Client: One residue stands out on this target, an N-acetyltransferase domain-containing protein from Actinomycetes: a loop phenylalanine beside a glycine- and leucine-rich strand.
Here is the target: MADVTVQDDPAQSRYDALLGGGLAGFAAYRLQPDAVVFTHTEVDPAFEGQGIGGALARGALDDVRARGLAVVPLCPFIRAWIERHPDYADLVRS
The binder is a nanobody, and this is its starting sequence: EVQLVESGGGLVQAGGSLRLSCVASGITLKNSLMAWYRQPPGNERDWVATILLDVIKYADSVKGRFTVSRDNAKNTLYLQMNSLEPEDTATYYCWDLRNMIWGQGTLVTVSS

In silico complex, binder last:
Amino acid sequence: MADVTVQDDPAQSRYDALLGGGLAGFAAYRLQPDAVVFTHTEVDPAFEGQGIGGALARGALDDVRARGLAVVPLCPFIRAWIERHPDYADLVRS
Amino acid sequence: EVQLVESGGGLVQAGGSLRLSCVASGITLKNSLMAWYRQPPGNERDWVATILLDVIKYADSVKGRFTVSRDNAKNTLYLQMNSLEPEDTATYYCWDLRNMIWGQGTLVTVSS
Repeated sequence: MADVTVQDDPAQSRYDALLGGGLAGFAAYRLQPDAVVFTHTEVDPAFEGQGIGGALARGALDDVRARGLAVVPLCPFIRAWIERHPDYADLVRS
Repeated sequence: EVQLVESGGGLVQAGGSLRLSCVASGITLKNSLMAWYRQPPGNERDWVATILLDVIKYADSVKGRFTVSRDNAKNTLYLQMNSLEPEDTATYYCWDLRNMIWGQGTLVTVSS
């Protein structure tokens, strides 16, 4: 059972997935005035299948919603995740 | 300046052993996710092993034969390779996730 924390790292322009305090993956972004543009996602192969990617997507998108911003999911991982979780479709900027 | 420098590669007979080193500068390895990858001649890079804190994971093809360790005082990551097979022939790279940086690679050739 992974104890994953997701937090914004604005100095690096990414949301970090931390496993026991160590960086296990991230979702990189660029900011626009009204949106977060997700560009690239990395989750190490050692942790594939352990829910790190899903936790990362959920945590990042929940934070973006809390900030009142939209999402532009250029990253294939985040885009596919939103397609599987239609509760988050309202965030996508048309 | 962040750099990773691998060393320890060479020619070894099947069944033999080698120990690779990856010396890091400009970063601290203690809390970094570090990994070993390898690129066989004419092929893409394949994942070999990952270390994050006290968690170490291996690709199935190397389990039981390869061991990763880290020396935080020397800021060095190691890969101990035992029971080497000709299929282990590759250039071996270390990888740092935080900075997305590869080392230059060290060639391992396993002869039958």
I number each chain sequentially as shown, not by an antibody scheme. What holds the two together at the outset?

Consultant: That phenylalanine is the target's Phe47, and the binder's Leu33, Leu52 and Val55 all pack against it. Nearby, Thr50 hydrogen-bonds to the target's Asp44, while Trp47 and Lys57 cover its Pro45-Ala46 stretch. From the third loop (CDR3), Leu97 and Met100 reach the target's Phe26, and Arg98 sits by its Arg14. Nothing here has been tested at the bench: the structures are computed, and each effect is called from a structure prediction model's own score for the interface. The starting design is the first current lead.

Client: Take phenylalanine in place of Leu52 with asparagine in place of Lys57, both in the second loop (CDR2). True or false: this candidate would outperform the current lead in binding the target?

Consultant: False; it is predicted to fall far short, so the lead stays. Leu52 packs on the target's Gly22, Leu23, Ala24 and Phe47, and Lys57 on its Ala46. With both mutations, the model finds no placement it trusts. Phenylalanine may be too bulky for leucine's place, but the pair can't be separated.

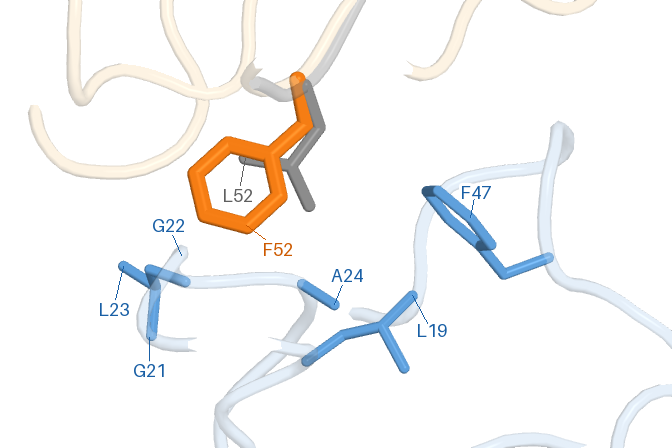
Phenylalanine (orange) in place of the binder's Leu52 (gray), laid onto the earlier design's pose, with target residues including Leu23 and Phe47 in blue. Only one of the repeated predictions is pictured each time, with dashes for its possible hydrogen bonds; a bond that most other predictions lack is treated as absent in the text.

Client: Now the first loop (CDR1): tyrosine in place of Asn31 and glutamate in place of Leu33. How would you describe the impact on binding?

Consultant: Strongly negative, most likely, and the lead is unchanged. Asn31 only grazes the target's Gly22 and Leu23, but Leu33 packs on its Asp44 and Phe47. The candidate's pose is unreliable. A plausible reason is that glutamate brings a negative charge towards Asp44, which is negative too.

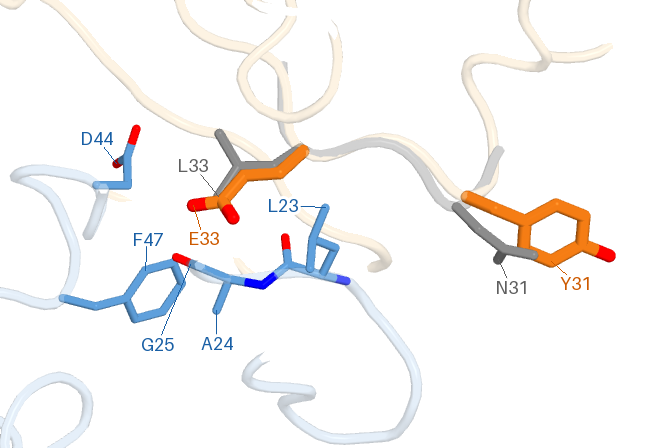
Tyrosine in place of Asn31 and glutamate in place of Leu33, laid onto the earlier design's pose, near the target's Leu23, Asp44 and Phe47.

Client: Evaluate the effect of histidine in place of Leu52 plus glutamine in place of Leu53 on the affinity of the binder for the target.

Consultant: Affinity is predicted to decrease greatly; the lead holds. Leu52 has the contacts already described, and Leu53 packs on the target's Gly20 and Gly22. No dependable pose survives the double mutation. Swapping two greasy side chains for polar ones probably suits this largely nonpolar surface poorly.

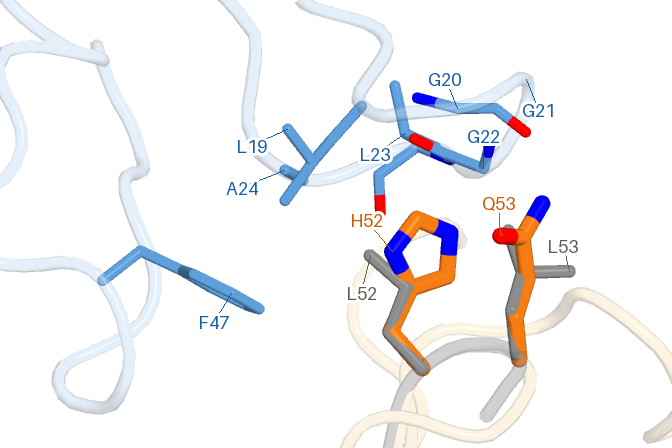
Histidine in place of Leu52 and glutamine in place of Leu53, laid onto the earlier design's pose, near the target's Gly20, Gly22, Leu23 and Phe47.

Client: Does aspartate in place of Asn31, together with asparagine in place of Lys57, sacrifice binding strength?

Consultant: Yes, a great deal of it, by the prediction, and the lead remains. Asn31 has little contact to lose, whereas Lys57 packs on the target's Ala46. The model can't place this candidate with confidence. Asparagine is shorter than lysine and may cover Ala46 less well, though the aspartate could share the blame.

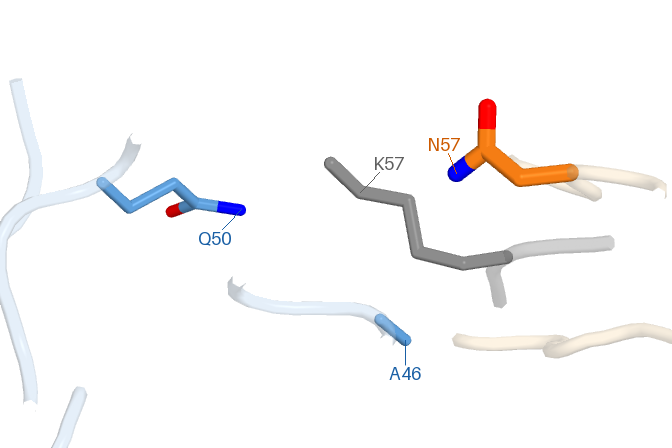
Asparagine in place of Lys57, with the target's Ala46 and Gln50.

Client: Would a candidate with serine in place of Thr50 and arginine in place of Lys57 bind the target less well than the current lead?

Consultant: Yes, less well, the model predicts, so it isn't carried forward. Serine keeps the hydrogen bond to the target's Asp44 but loses threonine's packing on Asp44 and Ala46. Arginine still packs on Ala46 and adds a hydrogen bond to its backbone, and the binder's Leu52 picks up the target's Leu19. Serine's missing methyl group may matter, but the contacts gained leave the result only partly explained.

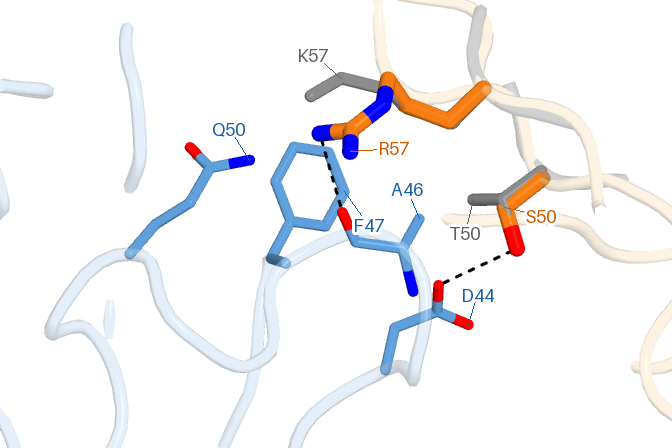
Serine in place of Thr50 and arginine in place of Lys57, near the target's Asp44, Ala46, Phe47 and Gln50.

Client: Next, phenylalanine in place of Lys57 and tyrosine in place of Arg98, the latter in CDR3. Label the candidate as gain, loss, or neutral with respect to binding.

Consultant: Loss, and a large one by prediction; the lead stands. Arg98 packs on the target's Leu23, and its backbone hydrogen-bonds to Arg14, even though the two arginines carry like charges. Removing that charge might be expected to help, yet the candidate has no trustworthy pose. The contacts don't say which mutation does the harm.

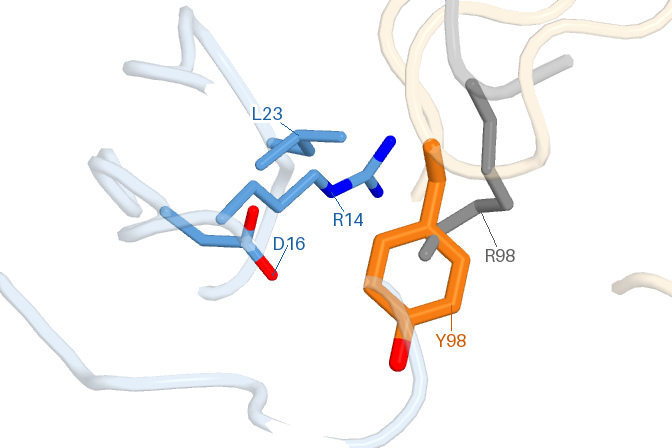
Tyrosine in place of Arg98, with the target's Arg14, Asp16 and Leu23.

Client: True or false: with valine in place of Leu33 and tryptophan in place of Leu97, the candidate would outperform the current lead?

Consultant: False; it is expected to do much worse, and the lead is kept. Leu33 contributes packing on the target's Asp44 and Phe47, and Leu97 on its Leu23, Ala24 and Phe26. The predicted complex is no longer well defined. Tryptophan is far larger than leucine and may not fit, while valine is a milder change.

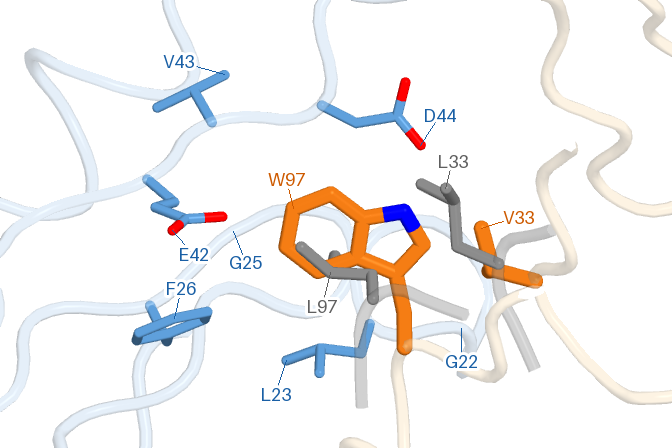
Valine in place of Leu33 and tryptophan in place of Leu97, near the target's Leu23, Phe26, Glu42 and Asp44.

Client: How would you describe the impact of proline in place of Asn31 combined with tryptophan in place of Leu97?

Consultant: Negative again, most likely, and by a wide margin. The lead doesn't change. Asn31 makes only slight contact, while Leu97 packs on the target's Leu23, Ala24 and Phe26. Once more the pose is not credible. Tryptophan's bulk is again a reasonable suspect, but proline is rigid and could disturb the loop itself.

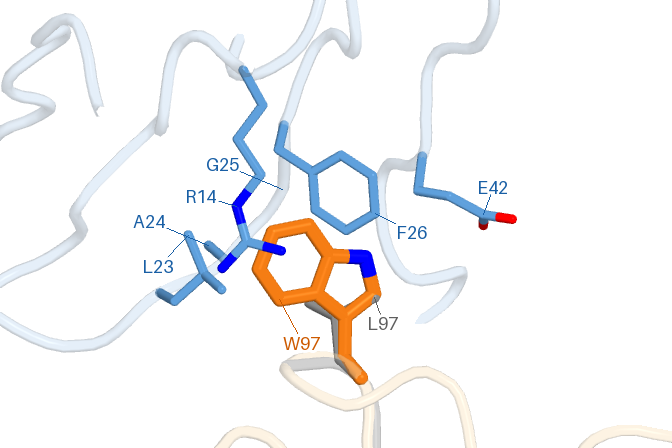
Tryptophan in place of Leu97, laid onto the earlier design's pose, near the target's Leu23, Ala24, Phe26 and Glu42.

Client: Evaluate the effect on affinity of valine in place of Leu52 with glutamate in place of Arg98.

Consultant: A large decrease in affinity is predicted, so the lead stays put. Leu52 touches the target's Gly22, Leu23, Ala24 and Phe47; Arg98 packs on Leu23 and bonds to Arg14 through its backbone. Glutamate would put an opposite charge near Arg14, which sounds favorable, yet no firm pose results. Valine's smaller side chain may fill less of the space at 52, but neither mutation is isolated.

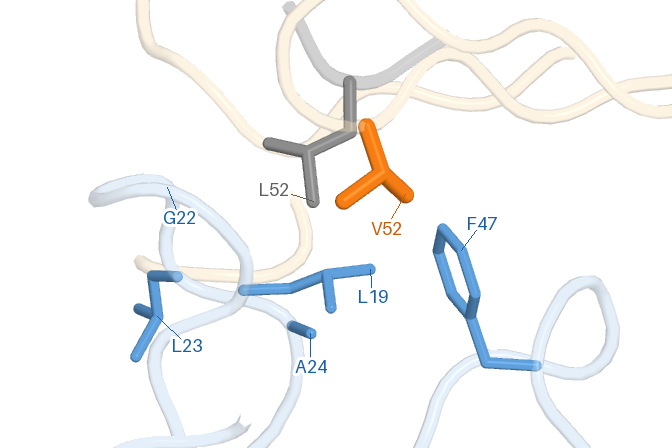
Valine in place of Leu52, laid onto the earlier design's pose, with target residues including Gly22, Leu23 and Phe47.

Client: Does methionine in place of Leu33, alongside tyrosine in place of Val55, sacrifice binding strength?

Consultant: Yes, the prediction is a clear loss, though not among the largest. The lead is retained. Both original residues pack on the target's Phe47, and Leu33 also meets its Asp44. The new contacts can't be read reliably. Methionine is nonpolar like leucine, so the larger, partly polar tyrosine may be the harder fit, but that is a guess.

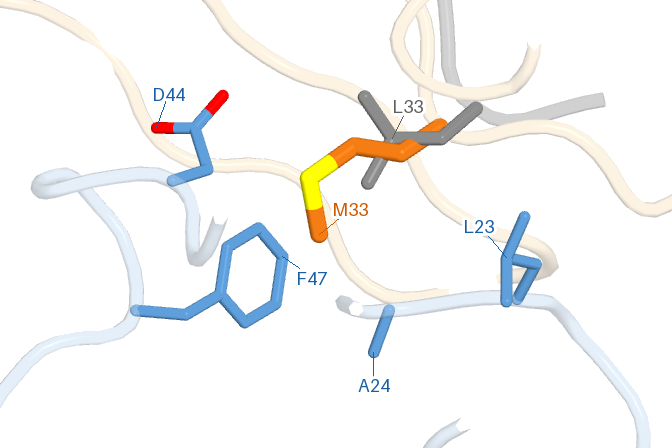
Methionine in place of Leu33, near the target's Leu23, Ala24, Asp44 and Phe47.

Client: Would asparagine in place of Leu33 and glycine in place of Leu52 make a candidate that binds less well than the current lead?

Consultant: Yes, much less well, according to the model, and the lead carries on. Two leucines that pack on the target's Phe47 are gone, and with glycine at 52 there is no side chain left to cover Gly22, Leu23 and Ala24. The model offers no settled pose. Lost nonpolar surface is the likely reason.

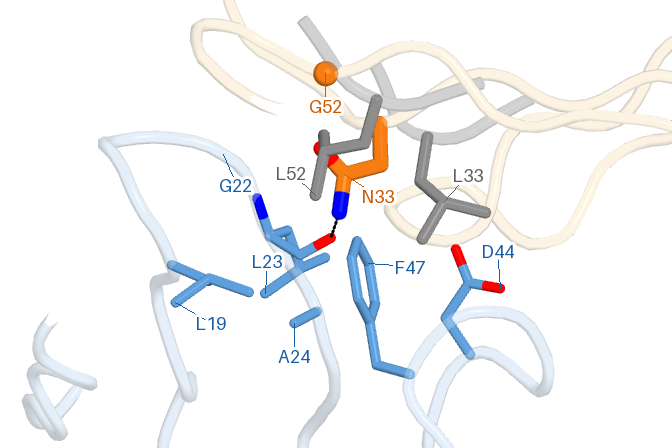
Asparagine in place of Leu33 and glycine in place of Leu52, near the target's Gly22, Leu23, Asp44 and Phe47.

Client: Label this one as gain, loss, or neutral: aspartate in place of Asn31 and glutamate in place of Leu53.

Consultant: Loss, of plain size, as predicted; the lead is unchanged. Here the contacts are readable. Leu53's packing on the target's Gly20 and Gly22 shrinks to a light touch by glutamate across Gly20, Gly21 and Gly22. Aspartate merely brushes Leu23, much as asparagine did. A charged side chain probably gains little from a glycine-rich patch.

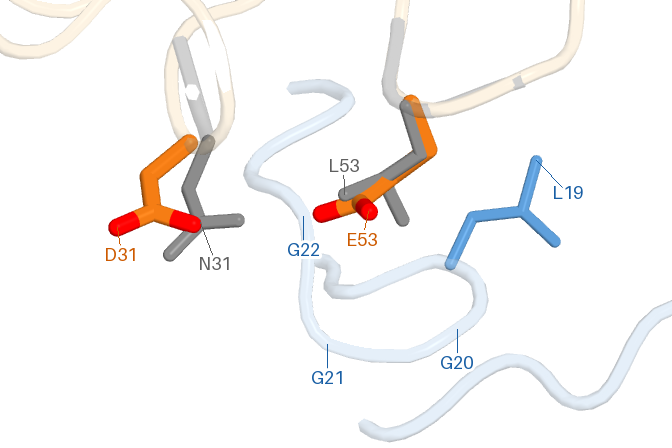
Aspartate in place of Asn31 and glutamate in place of Leu53, near the target's Leu19, Gly20, Gly21 and Gly22.

Client: True or false: phenylalanine in place of Leu33 plus isoleucine in place of Leu97 would outperform the current lead?

Consultant: False; a much weaker candidate is predicted, and the lead is kept. Leu33 packs on the target's Asp44 and Phe47, and Leu97 on its Leu23, Ala24 and Phe26. Both replacements are nonpolar, yet the pose falls apart. Shape may matter as much as greasiness here, but the contacts don't show which mutation is at fault.

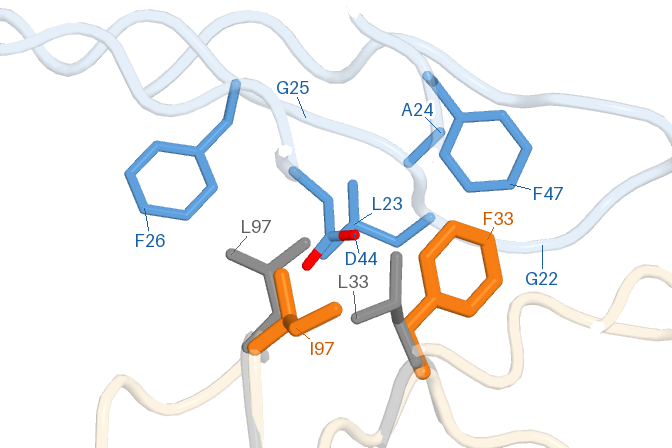
Phenylalanine in place of Leu33 and isoleucine in place of Leu97, laid onto the earlier design's pose, near the target's Leu23, Phe26, Asp44 and Phe47.

Client: What is the impact on binding of tryptophan in place of Leu97 and leucine in place of Arg98?

Consultant: Strongly negative, most likely; the lead remains. Leu97's packing on the target's Leu23, Ala24 and Phe26 and Arg98's contacts with Leu23 and Arg14 are both put at risk, and no convincing pose replaces them. Tryptophan's size is the simplest explanation, though losing the arginine may add to it.

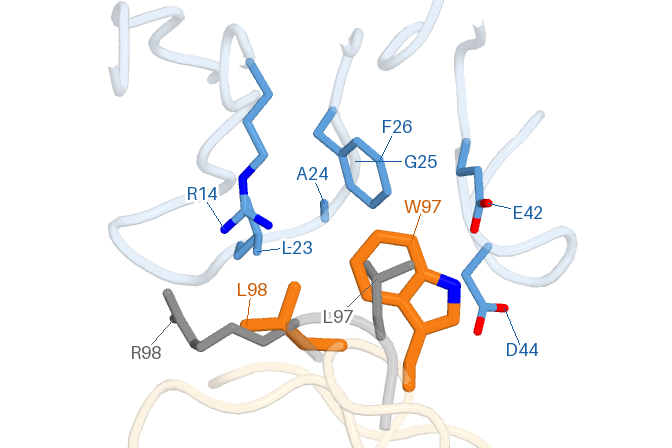
Tryptophan in place of Leu97 and leucine in place of Arg98, near the target's Arg14, Leu23, Phe26 and Glu42.

Client: Evaluate the effect on affinity of glycine in place of Leu33 with isoleucine in place of Val55.

Consultant: Affinity is predicted to increase, plainly, and this candidate becomes the current lead. Glycine gives up Leu33's packing on the target's Asp44 and Phe47. Isoleucine keeps valine's contact with Phe47 and adds Leu19, which the binder's Leu52 now reaches as well. The slightly larger nonpolar side chain at 55 may more than repay the loss at 33, though the two arrive together.

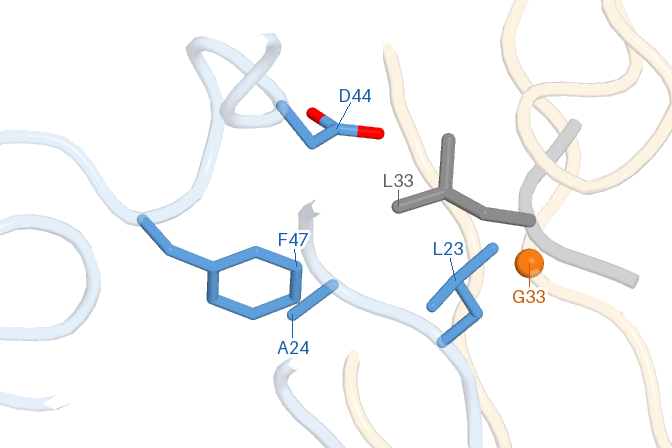
Glycine in place of Leu33, near the target's Leu23, Ala24, Asp44 and Phe47.

Client: On that new lead, does aspartate in place of Asn31 with leucine in place of Met100 sacrifice binding strength?

Consultant: No, strength is preserved, by prediction, but with no improvement the lead stays as it is. Asn31's faint touch on the target's Gly22 disappears, and Leu100 packs on Phe26 just as Met100 does. Exchanging one nonpolar side chain for another fits a neutral result, as does losing so slight a contact.

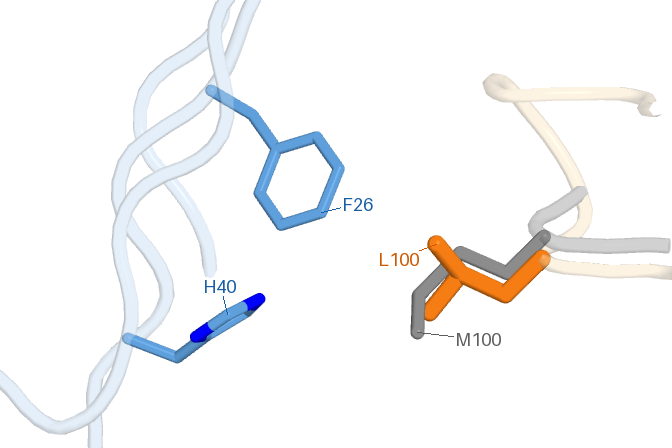
Leucine in place of Met100, with the target's Phe26 and His40.

Client: Would isoleucine in place of Met34, again with leucine in place of Met100, bind less well than the current lead?

Consultant: No, it is expected to bind better, and it takes over as the current lead. Residue 34 has no steady contact with the target before or after, and Leu100 keeps the packing on Phe26. Elsewhere, the binder's Leu97 gains the target's Glu42, while Leu52 and Leu97 both let go of Ala24. Those shifts don't clearly explain the gain. Isoleucine 34 might act indirectly, within the nanobody, or Leu100 might help in a way that aspartate 31 had masked.

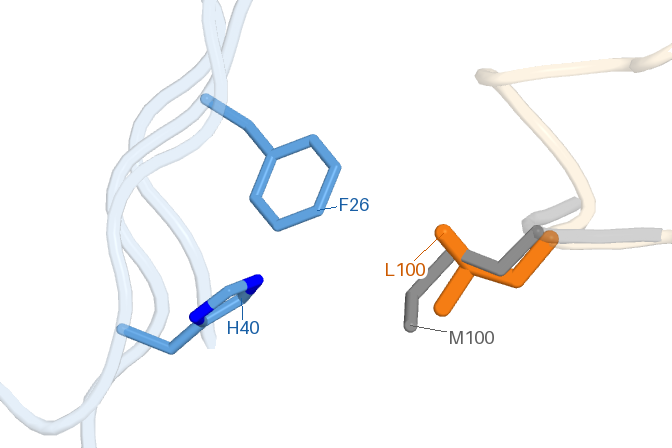
Leucine in place of Met100, in the candidate that also has isoleucine in place of Met34, with the target's Phe26 and His40.

Client: Lysine in place of Thr50 and serine in place of Lys57: gain, loss, or neutral?

Consultant: Loss, predicted to be large, so the lead stays. Thr50 hydrogen-bonds to the target's Asp44 and packs on Asp44 and Ala46; Lys57 also packs on Ala46. Lysine's positive charge might seem welcome beside Asp44, yet the candidate has no reliable pose. Its length may be awkward where compact threonine sits, and serine offers less cover at 57.

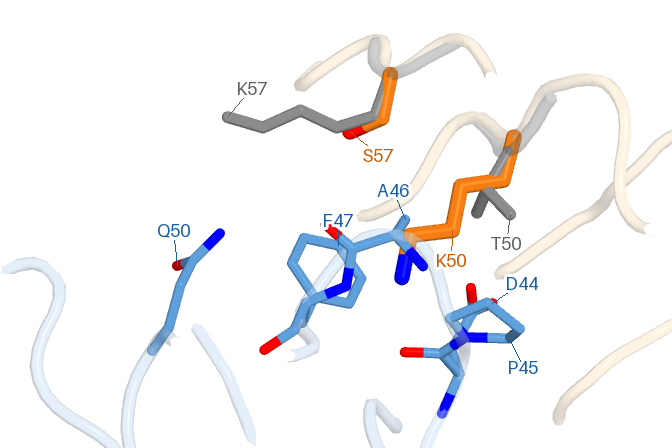
Lysine in place of Thr50 and serine in place of Lys57, laid onto the earlier design's pose, near the target's Asp44, Ala46, Phe47 and Gln50.

Client: That was the last candidate. Which design finishes best?

Consultant: The one with glycine 33, isoleucine 34, isoleucine 55 and leucine 100. It is predicted to be far better than the start, with moderate confidence in its interface.
Its full sequence: EVQLVESGGGLVQAGGSLRLSCVASGITLKNSGIAWYRQPPGNERDWVATILLDIIKYADSVKGRFTVSRDNAKNTLYLQMNSLEPEDTATYYCWDLRNLIWGQGTLVTVSS

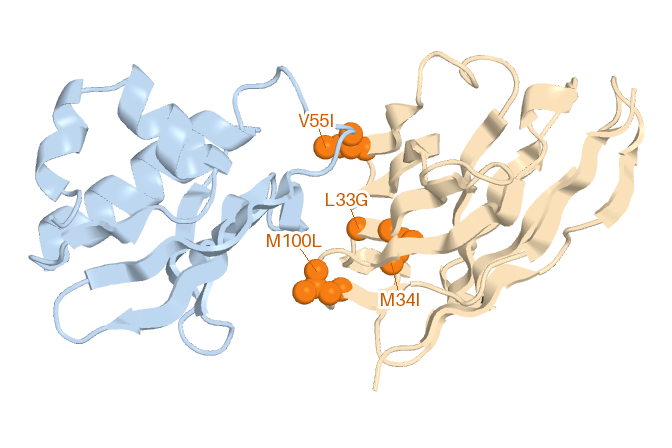
The whole final complex, target in pale blue and binder in pale orange, with the side chains that differ from the start as orange spheres.

Client: So what does this target want from a binder?

Consultant: The predictions favor a nonpolar center. Leucine at 52 and 53 covers the target's glycine- and leucine-rich strand, and 52 also reaches Phe47. Phenylalanine, histidine, valine and glycine at 52 all sit in losing candidates, as do glutamine and glutamate at 53. Isoleucine at 55 suits Phe47, while the one tyrosine there comes with a loss.

In CDR3, leucine at 97 looks best kept: tryptophan loses with three different partners, and isoleucine loses once. Position 100 needs a nonpolar side chain on Phe26, and leucine serves at least as well as methionine. Arg98 is worth keeping, though its replacements never appear alone.

At the edge, the predictions favor compact threonine at 50, bonded to Asp44, and lysine at 57 over Ala46. Every replacement at 57 loses, even arginine with its added hydrogen bond, but always beside another mutation.

Position 33 is the surprise: its leucine touches Phe47, yet glycine is accepted once isoleucine is at 55. I'd still avoid glutamate there, so close to Asp44. Position 31 matters little by contact, and aspartate there is tolerated in the neutral candidate. Isoleucine at 34 is promising but unproven on its own. Trp47, which packs on Pro45 and Ala46, is never varied, so its importance is untested even in the model.